Client: Which surface of the target, an RTX toxin-activating lysine-acyltransferase from Pseudomonadota, does this 63-residue minibinder cover?

Target: MENTKQVKVLTALESLGSIIFLAMNSPVHRNWLISDVETNFLPALSTGQCKIYFAGPERPIAFVTWAIVDDATHSKLLEDGITPHESKWASGKNLWFIDVVAPFGDSVMVIRDMRKNYFSGQNAYSIRRNTDGSIKRFQRWFNVR

Starting binder: MRLRASGNYRVEDLRVEPNPDGITATLRFKLRKISTGEVINAQATRPIEDVLTSDLLVVLVQD

This is the structural model for those sequences.
């Protein structure tokens, strides 16, 4: 018998529902406009550059999105923090974690998974935001084993 | 229909097999880890309606 792993497969609407549930429970994300969902979450779903974590078959607990952008888009992100258009999310070599949403206390697990599976040999960037959406600070994640 | 993985994996060799119940299908595919090239054979069962009408995203549930 081949070692075949059973996996969970979601429709686009099921994925969006899980993401909105998580965002509603996030102090930062709960204050977003519906148009912010379109700008920030839909590109991640369209590209598949996201991961939804479940604590059981029906309980989403965390969500992470990322883009890997060209140098021009990277520079613009450092300047204004505006989430790039969908067409740029797989445009280059610069890894950005766009959103990390872990409202029930699972952010350490997400960060460890991201480091193990996404950061292997890479630097990454992220933005920490205030509840009004403004940039609090940029974060840099150095190559971690 | 498109089947996508969560971004650290690429879906390859997707086959869709209707099940005898007439209402579900089994999706069989490979997941290639982008960073290492490691391959996992994977499967999932979904209603045929979802397979025909929806974009689908693979979620790995680890315990």
């Amino acid at each position: 018998m081949e070692n075949t792993k059973q996996v969970k497969v979601l429709t686009a609407l099921e994925s969006l529902g899980s993401i909105i549930f998580l965002a509603m429970n996030s102090p930062v994300h709960r204050n977003w406009l519906i148009s912010d969902v379109e700008t920030n979450f839909l590109p991640a779903l369209s590209t598949g550059q996201c991961k939804i974590y479940f604590a059981g078959p029906e309980r989403p607990i965390a969500f992470v999105t990322w883009a890997i952008v060209d140098d021009a888009t990277h520079s613009k992100l450092l300047e204004d923090g505006i989430t790039p258009h969908e067409s740029k999310w797989a445009s280059g070599k610069n890894l950005w974690f766009i959103d990390v949403v872990a409202p029930f206390g699972d952010s350490v697990m997400v960060i460890r998974d991201m480091r193990k599976n996404y950061f292997s040999g890479q630097n990454a960037y992220s933005i920490r935001r205030n509840t009004d959406g403004s940039i609090k600070r940029f974060q840099r994640w150095f190559n971690v084993r | 229909m498109r089947l996508r993985a969560s971004g650290n994996y690429r879906v390859e060799d997707l086959r869709v097999e209707p099940n005898p119940d007439g209402i579900t299908a089994t999706l069989r595919f490979k997941l290639r880890k982008i960073s290492t090239g490691e391959v996992i054979n994977a499967q999932a069962t979904r209603p045929i309606e979802d397979v025909l009408t929806s974009d689908l995203l693979v979620v790995l549930v680890q315990d």

Consultant: Mainly an extended stretch near the target's N-terminus, from T4 to A12. Binder strands 5 and 6 pair with its backbone, while hydrophobic side chains gather around target V7 and V9. Other contacts reach target K51, F54, N117 and Y118. Nothing is measured in a lab: both the structures and the verdicts on their interfaces are computed.

Client: What does N41Q+Q62E do to the binder?

Consultant: N41, on strand 5, pairs with the backbone of target K5; loop residue Q62 has no steady partner. The mutant scores level with the start, which remains the current lead. Q41 keeps the pairing and hydrogen-bonds to target E2. E62 forms a salt bridge with target K51 but sits near the acidic D113, so attraction and repulsion may cancel.

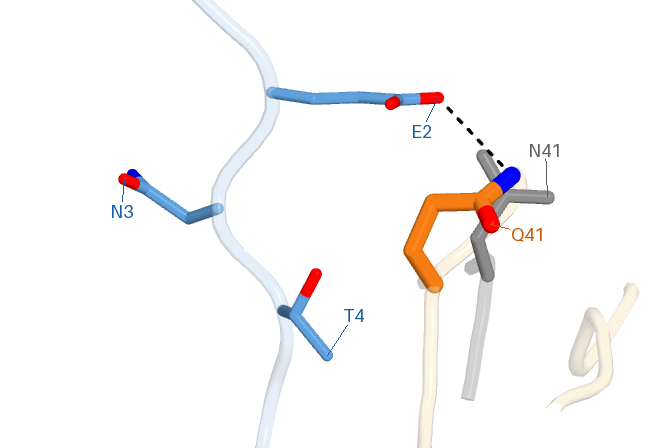
N41Q, with the old side chain gray, the new one orange, and target E2, N3 and T4 blue. Dashes in these pictures mark polar contacts in a single prediction; the description keeps to bonds found in a majority of the models.

Client: And R4L+I40R?

Consultant: R4, on strand 1, hydrogen-bonds to the backbone of target S46, and I40, on strand 5, rests against target K5. The pair is computed to be neutral and is not kept. L4 only grazes target residues 45 to 48 and R40 finds no lasting contact, suggesting neither original interaction matters much here.

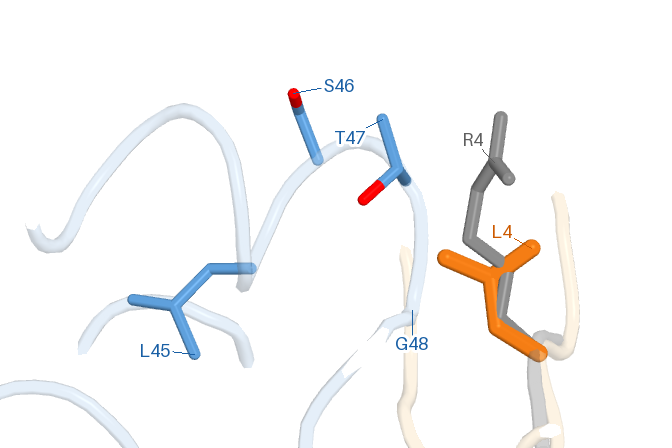
R4L beside target L45, S46, T47 and G48.

Client: What about N41L+R46E?

Consultant: Besides N41, this changes strand 5's R46, which touches target V9 and makes a salt bridge with target E14. It scores below the current lead, and no reliable pose emerges. Placing glutamate opposite glutamate is the likely trouble, though the two changes aren't separated.

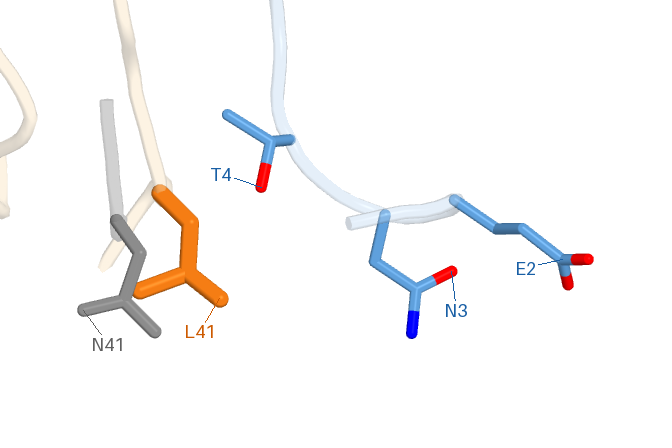
N41L near target E2, N3 and T4.

Client: How does L56Y fare?

Consultant: L56, on strand 6, lies against target V9 and T11. The prediction hardly moves, so leucine stays. Tyrosine adds target L10 to those contacts, but binder D50 and S54 lose target T11, perhaps an even trade.

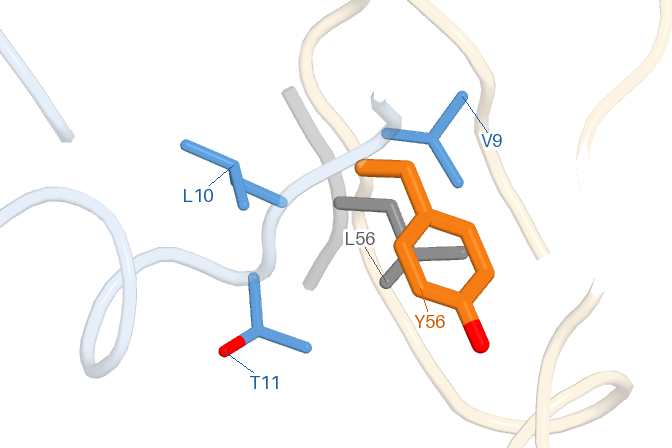
L56Y with target V9, L10 and T11.

Client: And K33Y+S54T?

Consultant: K33, on strand 4, hydrogen-bonds to target N117, and loop residue S54 touches target T11. This scores about even and is set aside. Both replacements keep their neighbors, although the hydrogen bond goes, as does binder I40's contact with target K5. That bond appears dispensable.

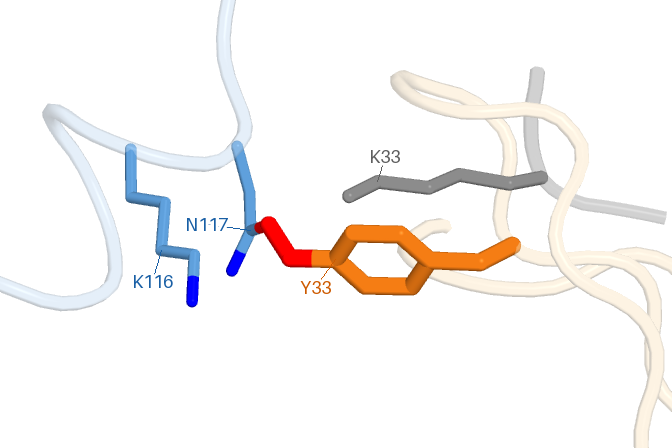
K33Y beside target K116 and N117.

Client: What happens with S6Y+Q62L?

Consultant: S6, on strand 1, touches target K51, while Q62 is unengaged. The result is computed to be neutral, leaving the current lead in place. Y6 reaches target C50, K51 and Y118, and L62 meets target Y53 and M109. The contacts don't explain why this extra packing earns nothing.

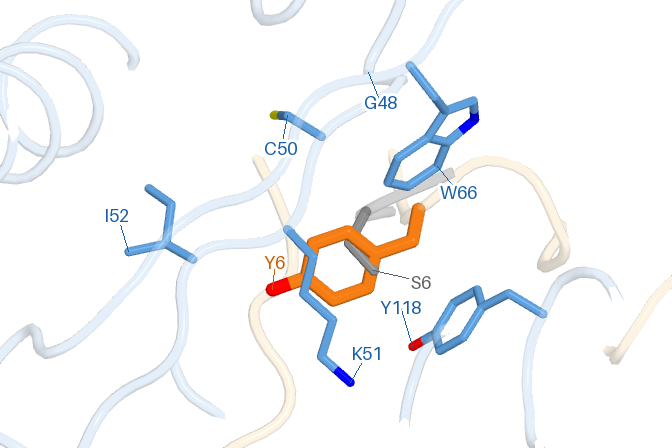
S6Y among target C50, K51, I52, W66 and Y118.

Client: And S6I+D55L?

Consultant: Along with S6, this replaces loop residue D55, whose backbone bonds to that of target A12. It roughly ties the current lead and is dropped. I6 touches the same residues as tyrosine did. L55 retains the bond, as a main-chain interaction often can through a side-chain swap.

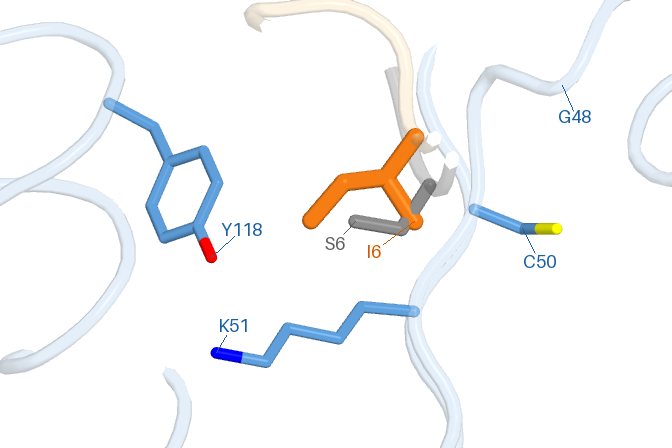
S6I with target G48, C50, K51 and Y118.

Client: What about V58F+L60V?

Consultant: Both sit on strand 6 and contact target V7. The mutant scores above the start and becomes the current lead. F58 now pairs with the backbone of target L10 and nestles against target A12 and L45. V60 pairs with target K8 and touches target L10 and F54.

Those backbone pairings belong to binder L57 and V59 in the starting design, so the strand seems to slide by one residue. L57 takes over target V9 and T11 from L56, and V59 covers target V7. This register probably fits the hydrophobic surface better, but neither change can be credited alone.

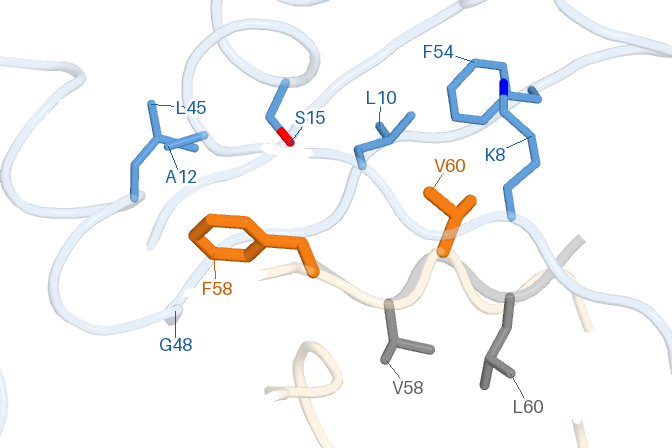
V58F+L60V with target K8, L10, A12, L45 and F54.

Client: How does R46W+V60I compare?

Consultant: R46 holds target E14 and the backbone of target V9; V60 lies against target K8, L10 and F54. The pair is computed to be strongly unfavorable, with no dependable placement. Both mutants that remove R46 suffer, which points to its salt bridge, though the larger isoleucine could also crowd its site.

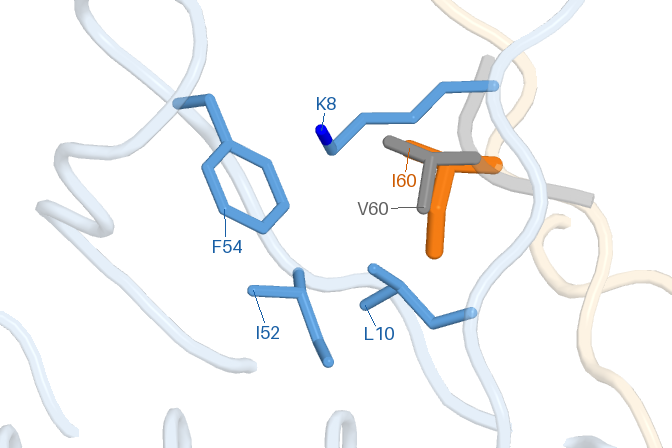
V60I near target K8, L10, I52 and F54.

Client: And S6F?

Consultant: S6 still touches just target K51. This mutant scores far above the current lead and replaces it. The ring contacts target S15, C50, K51, I52 and F54, apparently filling a largely hydrophobic pocket, and binder R4 gains a bond to the backbone of target G48. Tyrosine and isoleucine came with other changes and before the strand shift, so the difference may reflect context as well as chemistry.

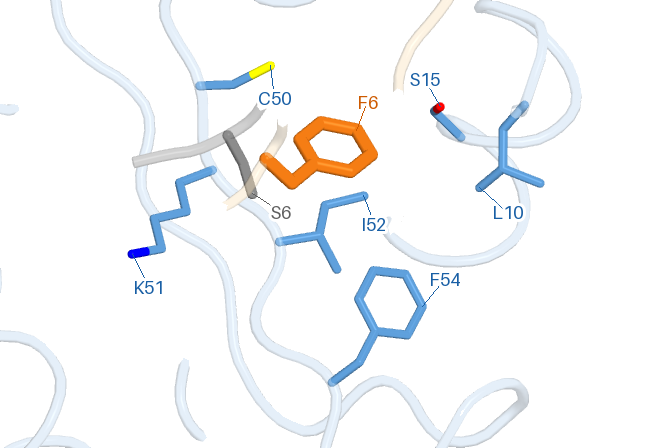
S6F, with the old binder laid onto the new pose, among target S15, C50, K51, I52 and F54.

Client: What does L3E+Q62T do?

Consultant: L3, on strand 1, leans on target V9, and Q62 now touches target G56. The mutant scores far below the current lead. E3 has no steady partner, T62 merely brushes target K5, and binder F6 loses target F54. A charge replacing leucine beside a valine is a plausible cause, although Q62T may contribute.

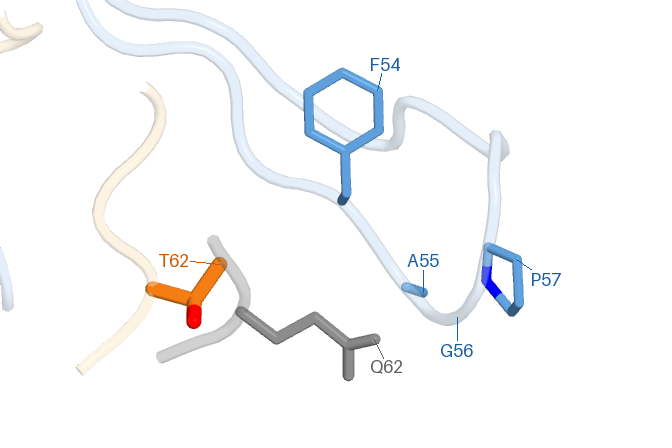
Q62T with target F54, A55, G56 and P57.

Client: And L3R+L57P?

Consultant: Both leucines contact target V9, and L57 also covers target T11. This is computed to be very unfavorable, and the binder's position becomes uncertain. Proline lacks a backbone NH and tends to disrupt strands, while position 3 again receives a charge. Either could be responsible.

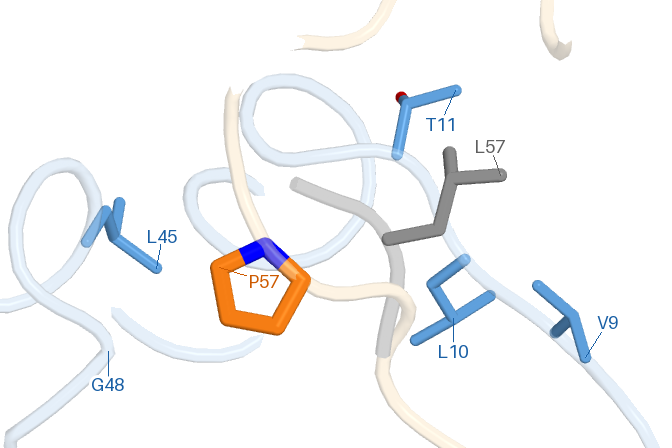
L57P, laid onto the earlier design's pose, beside target V9, L10 and T11.

Client: What about L56Y on the current lead?

Consultant: L56 now only skims target A12 and residues 45 to 48. This time the change scores far below the current lead. Tyrosine makes just glancing contacts, binder F6 loses target F54, and binder N8 loses a hydrogen bond to target N117. The shifted strand may leave less room for a ring, so a once-neutral change needn't stay neutral.

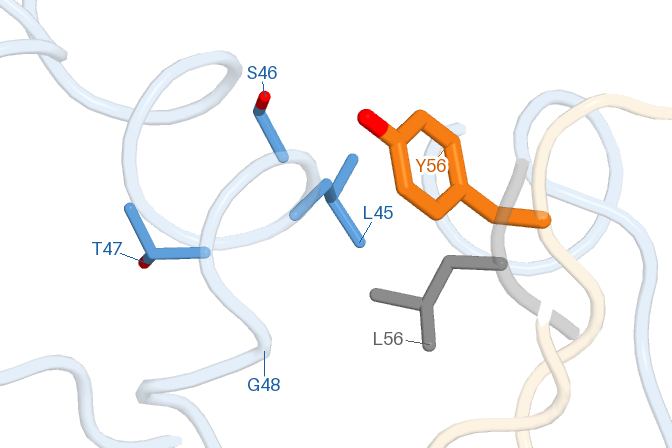
L56Y near target L45, S46, T47 and G48.

Client: How about R2Y+F58M?

Consultant: R2, on strand 1, grazes target S46 and T47; F58 sits against target A12, L45 and G48. The computed effect is heavily unfavorable. Y2 makes no stable contact, and M58 keeps its backbone bond but loses the ring's packing. Binder F6 also leaves target F54. Losing the ring at 58 probably matters, though that change isn't isolated.

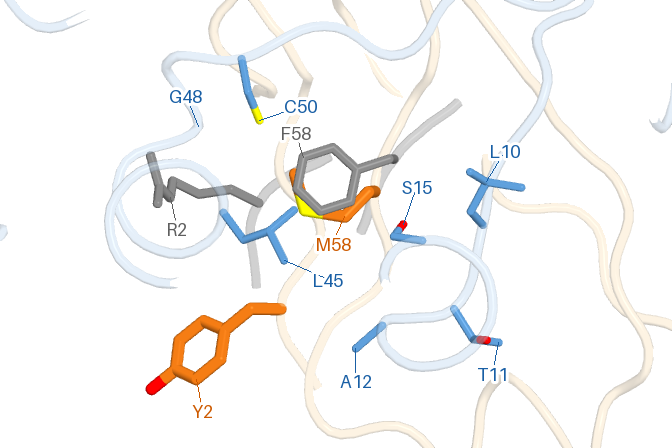
R2Y+F58M with target L10, A12, L45 and G48.

Client: And F29L?

Consultant: F29, on strand 4, presses against target V7. Leucine scores far below it. The smaller side chain hardly reaches that valine, and binder L3, R4 and F6 lose target V9, G48 and F54, respectively. Such scattered losses suggest that F29 helps seat the whole binder.

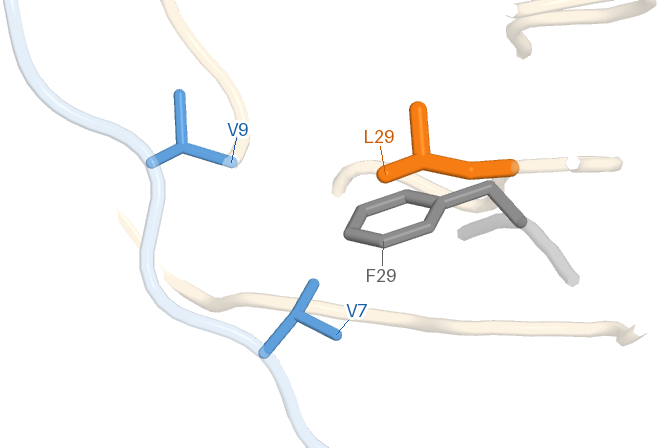
F29L beside target V7 and V9.

Client: What happens with I34F+Q43E?

Consultant: Loop residue I34 has no steady target contact. Q43, on strand 5, touches target T4 and Q6 and pairs with the backbone of target K5 and V7. The mutant is computed to be favorable and becomes the current lead. F34 meets target Y118, and E43 adds a hydrogen bond to target Q6. Binder N8 trades its bond to target N117 for bonds to target K51, D113 and Y118. The gain could come from either site or both.

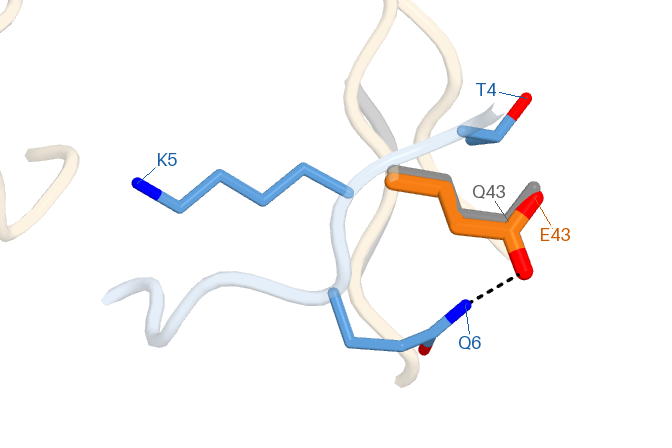
Q43E with target T4, K5 and Q6.

Client: And F6W+L57T?

Consultant: F6 occupies the pocket by target I52 and F54, and L57 covers target V9 and T11. This scores far below the current lead, with no trustworthy pose. Tryptophan may be too bulky, or threonine too small and polar to replace leucine.

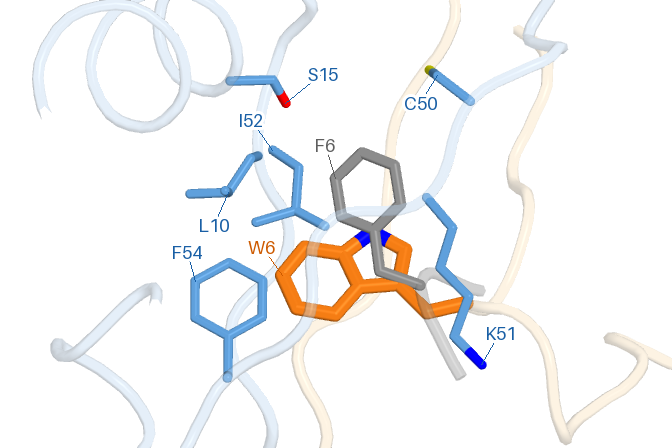
F6W, laid onto the earlier design's pose, among target S15, C50, K51, I52 and F54.

Client: Which design is best overall?

Consultant: The one carrying S6F+I34F+Q43E+V58F+L60V. It scores far above the start, with a confidently predicted interface.

Its sequence: MRLRAFGNYRVEDLRVEPNPDGITATLRFKLRKFSTGEVINAEATRPIEDVLTSDLLFVVVQD

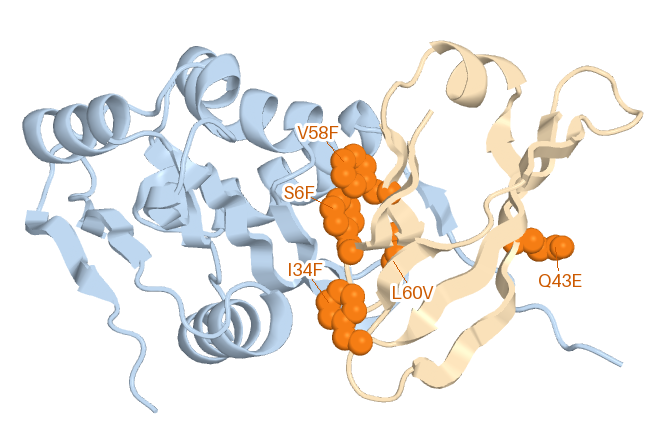
The final complex, with the target pale blue, the binder pale orange and the changed side chains as orange spheres.

Client: So what does this target want from a binder?

Consultant: The predictions favor backbone pairing along the target's N-terminal stretch, through binder positions 41, 43, 58 and 60, with hydrophobic side chains around it. The clearest single-change evidence supports phenylalanine at 6, by target I52 and F54, and at 29, over target V7. Paired changes support F58 with V60, F34 with E43, leucines at 3 and 57 against target V9, and arginine at 46 opposite target E14.

They disfavor shrinking F29 to leucine, or tyrosine at 56 once the strand has shifted. Less certainly, they argue against charges at 3, replacing R46, proline or threonine at 57, methionine at 58 and tryptophan at 6. Extra contacts alone often bring no predicted gain; what the predictions favor is packing that suits the strand's register.